The target is PssE, from Altererythrobacter.

Target sequence: MILVTVGTQLPFDRLVQAMDAIQPGLGIEVIAQNWTGSYQPQNIAVQERFGPAEFEQLARHAALIVAHAGIGSVLTARRLGKPIVLMPRTAGFGEHRSDHQLATARKLVGKPGVFIAMDEAELPGAIAKGLAAGDISTAENRGARQLVDAVAEFIHEGGTR

Starting minibinder sequence: SELDAMLEAVKNEYDIGALAFEKPLQTMKEMGAPEEAYNKLLSQYERFKRYAERLIRRIEEAR

The predicted pose of the binder on its target:
Amino acid sequence: MILVTVGTQLPFDRLVQAMDAIQPGLGIEVIAQNWTGSYQPQNIAVQERFGPAEFEQLARHAALIVAHAGIGSVLTARRLGKPIVLMPRTAGFGEHRSDHQLATARKLVGKPGVFIAMDEAELPGAIAKGLAAGDISTAENRGARQLVDAVAEFIHEGGTR
Amino acid sequence: SELDAMLEAVKNEYDIGALAFEKPLQTMKEMGAPEEAYNKLLSQYERFKRYAERLIRRIEEAR
Repeated sequence: MILVTVGTQLPFDRLVQAMDAIQPGLGIEVIAQNWTGSYQPQNIAVQERFGPAEFEQLARHAALIVAHAGIGSVLTARRLGKPIVLMPRTAGFGEHRSDHQLATARKLVGKPGVFIAMDEAELPGAIAKGLAAGDISTAENRGARQLVDAVAEFIHEGGTR
Repeated sequence: SELDAMLEAVKNEYDIGALAFEKPLQTMKEMGAPEEAYNKLLSQYERFKRYAERLIRRIEEAR
């Protein structure tokens, strides 16, 4: 299955709608966390939010995470060793006050297991790359795992999701 | 080599993990968050940086 998340601060109907349109060609179950989004999909399951334990289980089961370009989603993917596709919100579509997510996405270009779709037209290609990459071995690399665990330990829960 | 691959993976995770501090710190600065909250997060970032630097140094010394 593919897990889609838009975070818990702002809706992102452009992403949810794009995933709804793409899903029939994928033939893979898609479950989307859409927060306060108003788009009503026809091909994918949506839920406003998941409890932390349920979200964790969905993410562990996922073959791919597709998300807004928020650092919280990236950290979850790194912790679980999952490939992630990021599509940034843009100020031009009124999706965010600024282009902070574009800046985040740009800093992550080329990182193993991170795939960037700058818009919905790029999503199918990024999804194909993410599915082909499979789970990342970072969680099995002792040095890298130590840093992944340290991030969680040194940051208290809060606004990074 | 195996140590080279480990070092590369550690550096990639450092770059990603650093964003987990840099983005909230930037947001706090832009929104005028309380100085105490900003300084607390900054101190955790400095601890993370020191931790990562020691780990990288140990790997480099073993190469």

All structures and binding effects described here are computed predictions, not experimental measurements.

Step 1 makes the binder edit M31E, and predicted binding is about the same. M31, in the binder's first helix, has no consistent contact with the target, and the glutamate only grazes target R97. The starting design remains the running best.

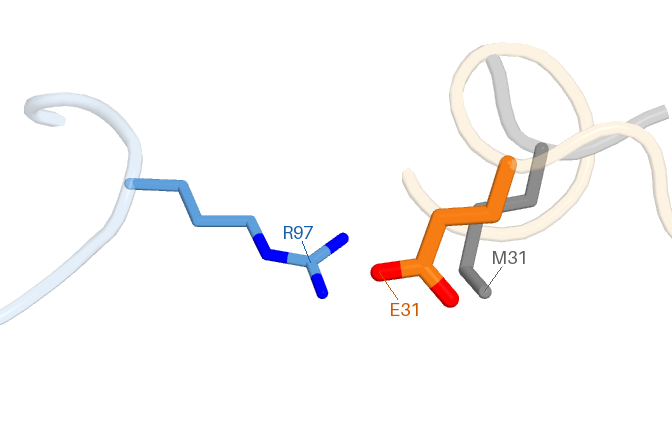
M31E beside target R97, with the old side chain in gray, the new one in orange and target residues in blue. These views use one predicted model apiece and draw its polar contacts as dashes; only those that persist from model to model count as bonds in the text.

Step 2 combines F21Y, K23N and R58S, with little net predicted effect. The tyrosine keeps the phenylalanine's contact with target F154 but loses target I155. N23 hydrogen-bonds to target T104, which the lysine only brushed, and position 58 stays out of the interface. None of the edits is kept.

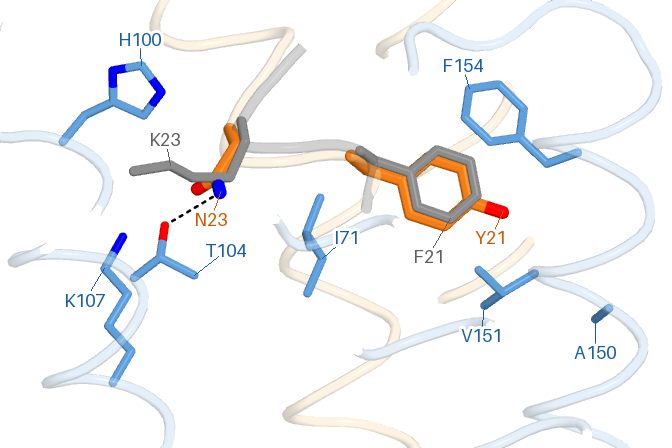
F21Y and K23N, with target residues including T104 and F154.

Step 3, A5R with P24G, comes out level in the prediction and is set aside. Either residue at position 5 only skims target N141, and neither at position 24 engages the target, though binder A20 picks up target I71.

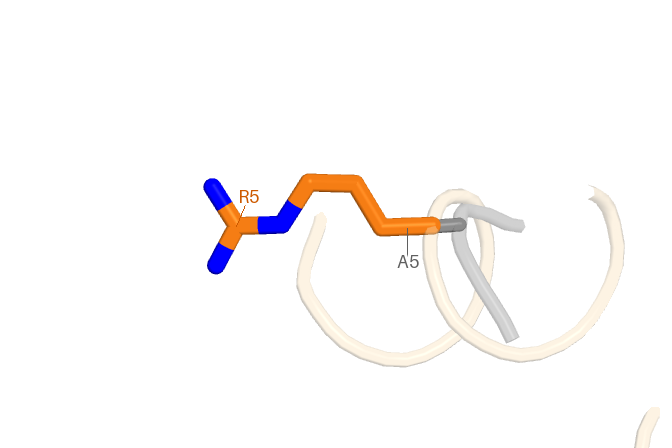
A5R, with no target residue close enough to be drawn.

In step 4, A20Q, F21L and A52M make predicted binding much weaker, and all are dropped. The variant has no reliable placement on the target. In the running best, A20 rests against target L75 and I155, F21 against target F154 and I155, and second-helix A52 against target L147. Enlarging the alanines may crowd these hydrophobic contacts, or the aromatic ring may be missed.

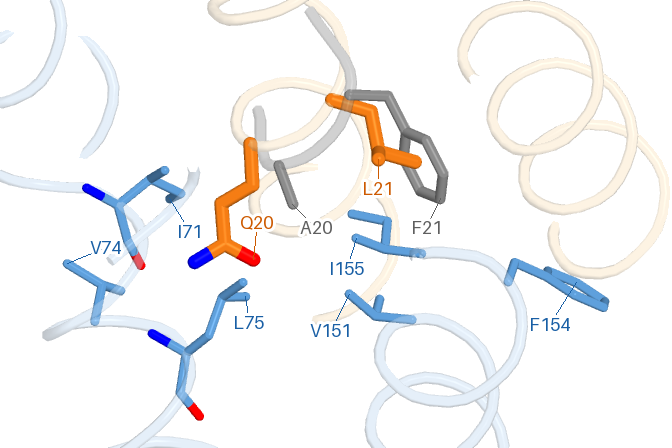
A20Q and F21L laid onto the earlier design's pose, near target L75, F154 and I155.

Step 5 tries F48R and Y51W, which fall far behind in the prediction and are discarded. The docking becomes uncertain. Both original rings project from the binder's second helix, F48 onto target A150, V151 and F154, and Y51 onto target Q146, L147 and A150. A charge or a bulkier ring could each disturb this mostly nonpolar surface.

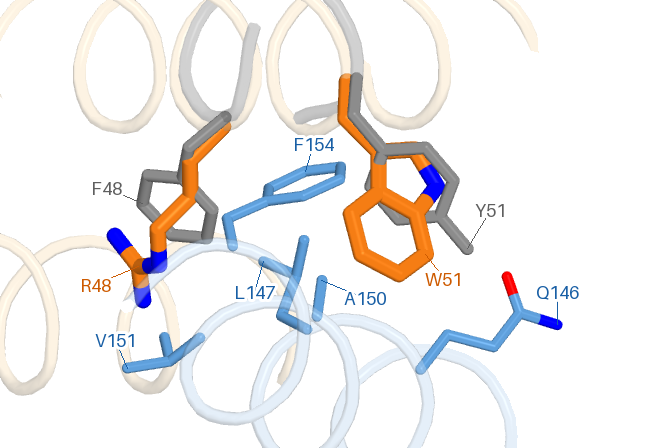
F48R and Y51W laid onto the earlier design's pose, with target Q146, L147, A150, V151 and F154.

For step 6, E13L with K23Y, the predicted effect is strongly negative, and the pair is not kept. No dependable complex emerges. Binder E13 had formed a salt bridge with target R78 and a hydrogen bond to target T138, neither of which a leucine side chain can make. That is a plausible cause, since K23 had only marginal contacts, but the edits are not separated.

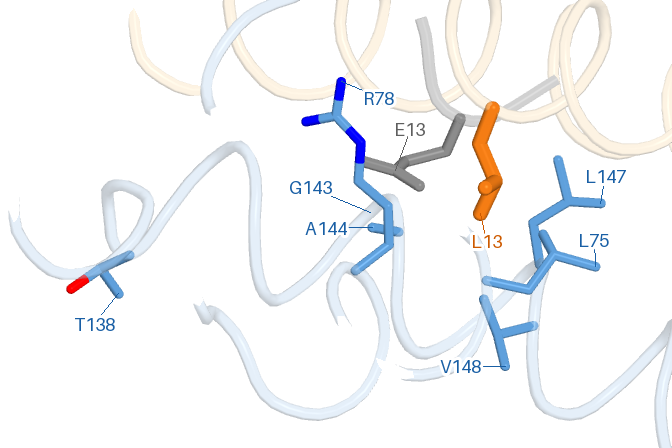
E13L among target R78, T138, A144, L147 and V148.

Step 7 makes P24D alone. Predicted binding is much weaker, so the proline stays. The variant cannot be placed with confidence, and because P24 has no lasting target contact in this design, the contacts do not explain the loss.

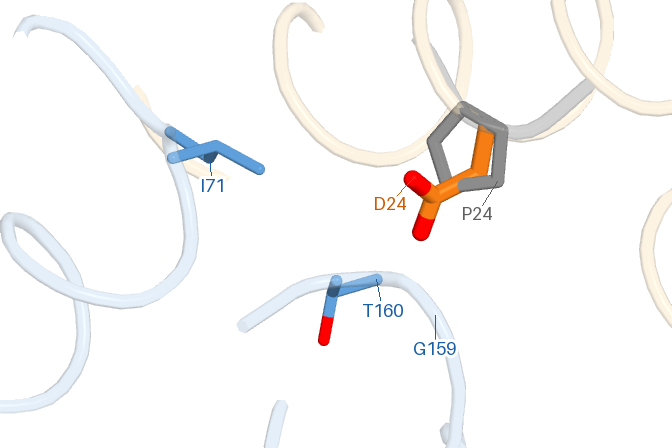
P24D laid onto the earlier design's pose, near target I71, G159 and T160.

Step 8 brings together D15N, A20L and E30K, and comes out far behind in the prediction, again without a trustworthy pose. Asparagine lacks the charge for D15's salt bridge with target K111, and leucine may be too large where A20 meets target L75 and I155. E30 had only grazed target H100. The cause remains open, and the starting design is still the running best.

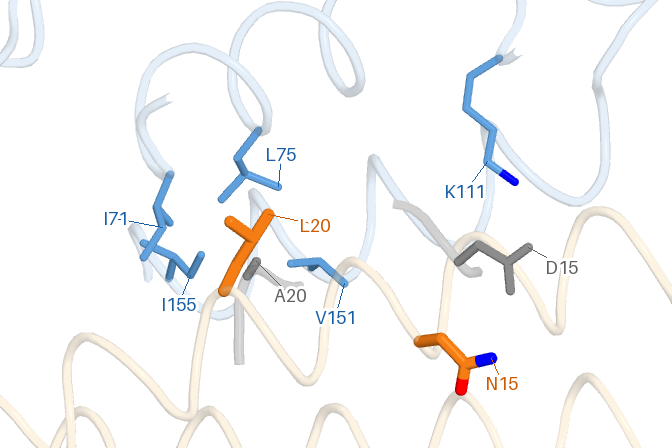
A20L and D15N, with target residues including L75, K111 and I155.

With M6E, K23D and T27S in step 9, predicted binding is stronger. M6 had only brushed target N141, whereas E6 lies against it and hydrogen-bonds to the backbone of target G143. D23 turns the lysine's glancing contacts into packing on target H100 and a hydrogen bond to target T104. Position 27 stays clear of the target. The new polar contacts probably help, though no edit can be credited alone. All three enter the running best.

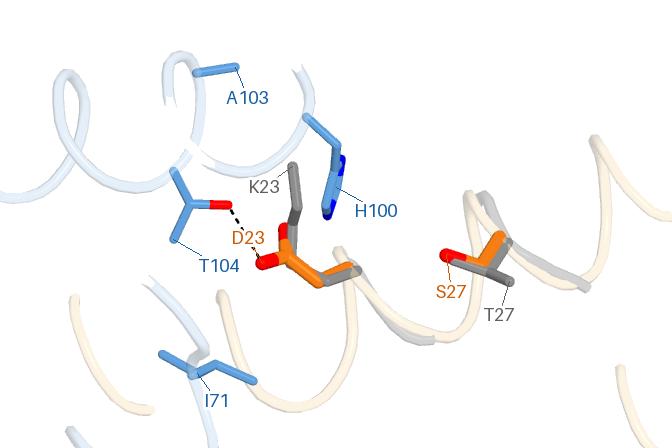
K23D and T27S near target I71, H100, A103 and T104.

Step 10 is G17F, which comes out ahead in the prediction and is carried forward. The glycine, in the first helix, scarcely reached target V151. The new ring nestles against target V74, L75, R78, V148 and V151, probably filling a largely hydrophobic space that glycine left empty. The binder also shifts: its I16 gains target V114, while its V10 loses target L147.

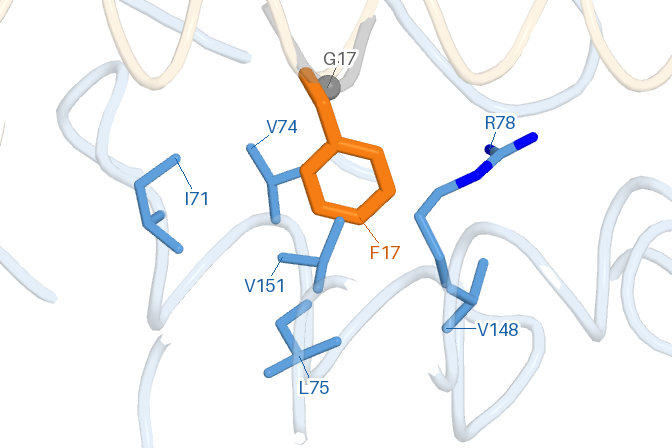
G17F with the old binder laid onto the new pose, among target I71, V74, L75, R78, V148 and V151.

Step 11, D23Y, leaves predicted binding essentially unchanged and is not adopted. In the shifted pose, D23 touches target A69 and P88 and hydrogen-bonds to target T90 and the backbone of target R89. Tyrosine trades those bonds for one to the backbone of target Q101 and added packing on target Q101 and T104, apparently an even exchange.

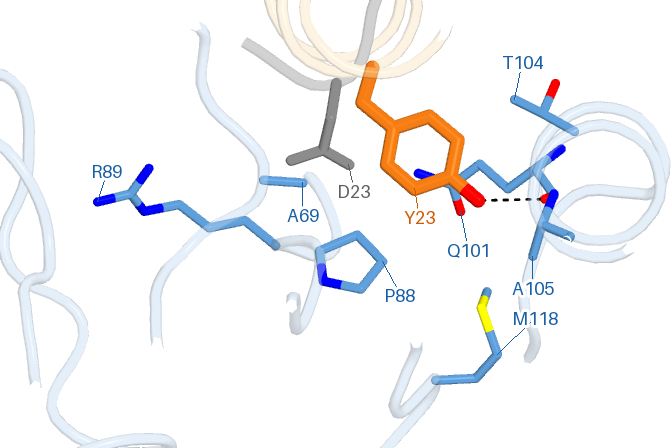
D23Y, with target residues including A69, P88, Q101 and T104.

Step 12 pairs E13Q with Q44M. The predicted effect is strongly negative, and both are dropped. Q13 still hydrogen-bonds to target R78, but the salt bridge is gone. In the second helix, M44 touches target G158 where Q44 touched target I155, and binder F21 also loses that isoleucine. Together with step 6, this suggests the charge at position 13 matters, although both steps include another edit.

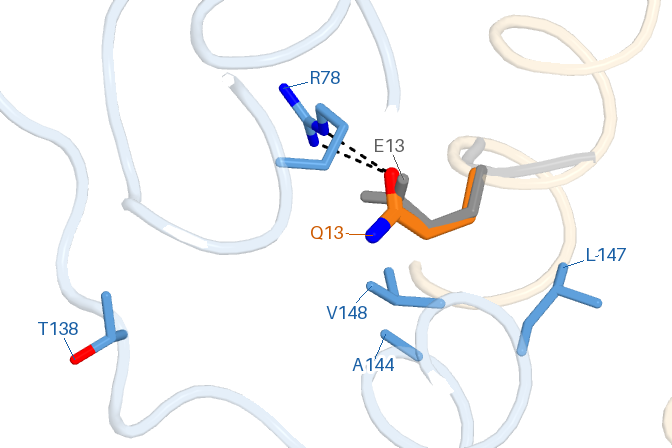
E13Q, with target R78, T138, A144, L147 and V148.

Step 13 makes F21I, and predicted binding becomes much weaker. Phenylalanine spans target I71 and I155, but the shorter, branched isoleucine reaches only I71. Binder N12 also loses its hydrogen bond to target K111. The tyrosine in step 2 lost target I155 without a net penalty, so the aromatic ring may matter more than that particular contact. F21 stays.

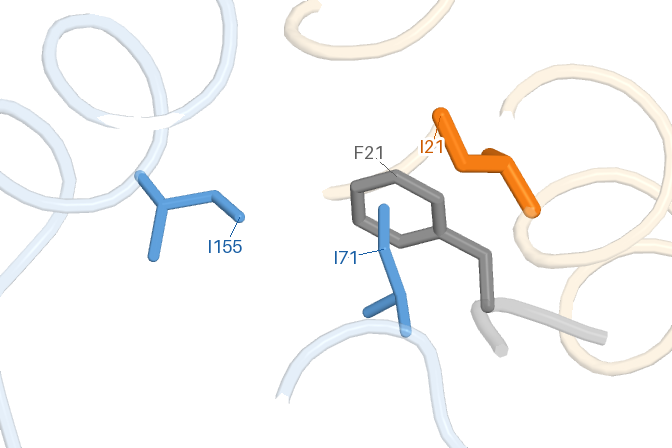
F21I beside target I71 and I155.

In step 14, D23Q has no clear predicted effect, and the aspartate is retained. Glutamine keeps the contacts with target A69 and P88 but gives up the hydrogen bonds to target R89 and T90. Those bonds therefore seem dispensable in this pose.

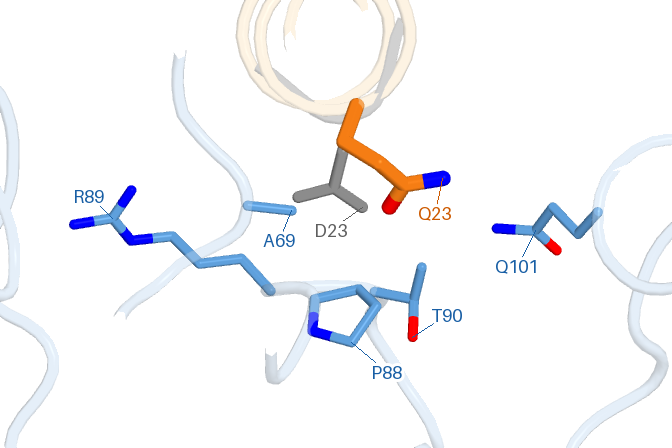
D23Q, with target A69, P88, R89, T90 and Q101.

Step 15 combines P24D and M31E, and the predicted effect is positive. P24 had touched target A69, while D24 sits against target G70 and I71 and hydrogen-bonds to the I71 backbone. This is the start of a target helix, where exposed backbone NH groups generally suit an aspartate. E31 exchanges methionine's contact with target L10 for a hydrogen bond to the backbone of target R97.

On the starting design, P24D was strongly unfavorable and M31E neutral. The intervening edits and shifted pose may have brought these partners within reach, or the two edits may work together. Both join the running best.

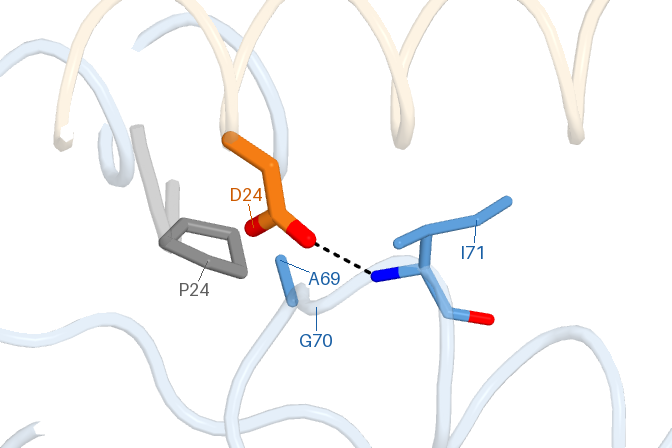
P24D next to target A69, G70 and I71.

Step 16 tries F21M, E30A and Q44F, which land far behind in the prediction and are not kept. M21 holds on to target I71 and V151 but loses target I155. A30 keeps the backbone hydrogen bond to target R97 but lacks the glutamate's bonds to target S98 and H100. F44 adds packing on target V151 at the cost of glutamine's hydrogen bond to the backbone of target F154. Any of these losses could contribute.

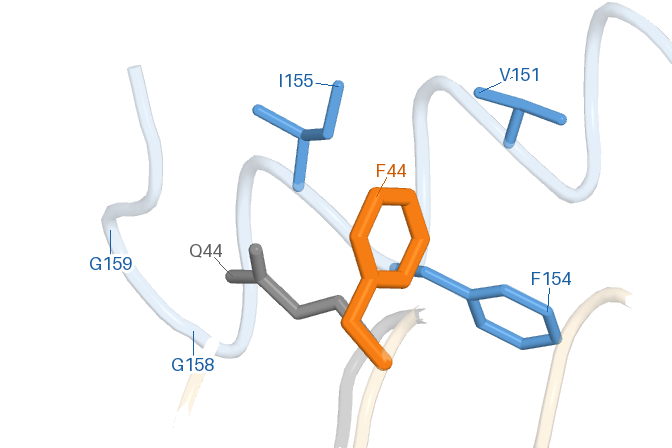
Q44F, with target V151, F154, I155, G158 and G159.

The best design overall is the one from step 15, carrying M6E, G17F, K23D, P24D, T27S and M31E. Its interface is modelled with confidence, and its predicted binding is much stronger than that of the starting design.

Final sequence: SELDAELEAVKNEYDIFALAFEDDLQSMKEEGAPEEAYNKLLSQYERFKRYAERLIRRIEEAR

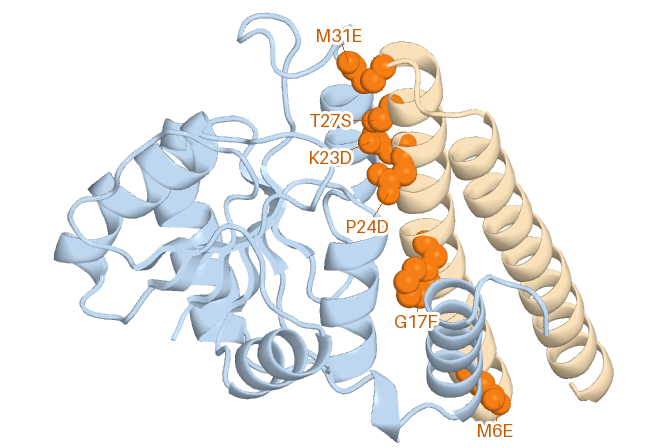
The whole final complex, with the target in pale blue, the binder in pale orange and side chains that differ from the start as orange spheres.

Against PssE, the predictions favor an aromatic core. Binder F17 covers the patch around target V74, L75, V148 and V151, and F21 spans target I71, V151 and I155. These have the clearest support from single edits. From the second helix, binder F48 and Y51 lie along target L147 through F154. A small residue appears to suit binder position 20, though it was only changed alongside other positions.

Around that core, the predictions favor acidic and polar side chains. Binder E13 pairs with target R78, and binder D15 with target K111. Binder E6, D24, E31 and Q44 hydrogen-bond to the target backbone at G143, I71, R97 and F154, respectively, and binder E30 reaches target S98 and H100. Binder D23 ends up bonded to target H100, Q101 and T104, although that position accepted tyrosine and glutamine in the preceding pose.

The predictions argue against aliphatic replacements for binder F21. More tentatively, they disfavor removing the acids at binder positions 13, 15 and 30, enlarging A20, making Q44 hydrophobic, or replacing F48 and Y51 together. Aspartate at position 24 is favored only alongside the other retained edits.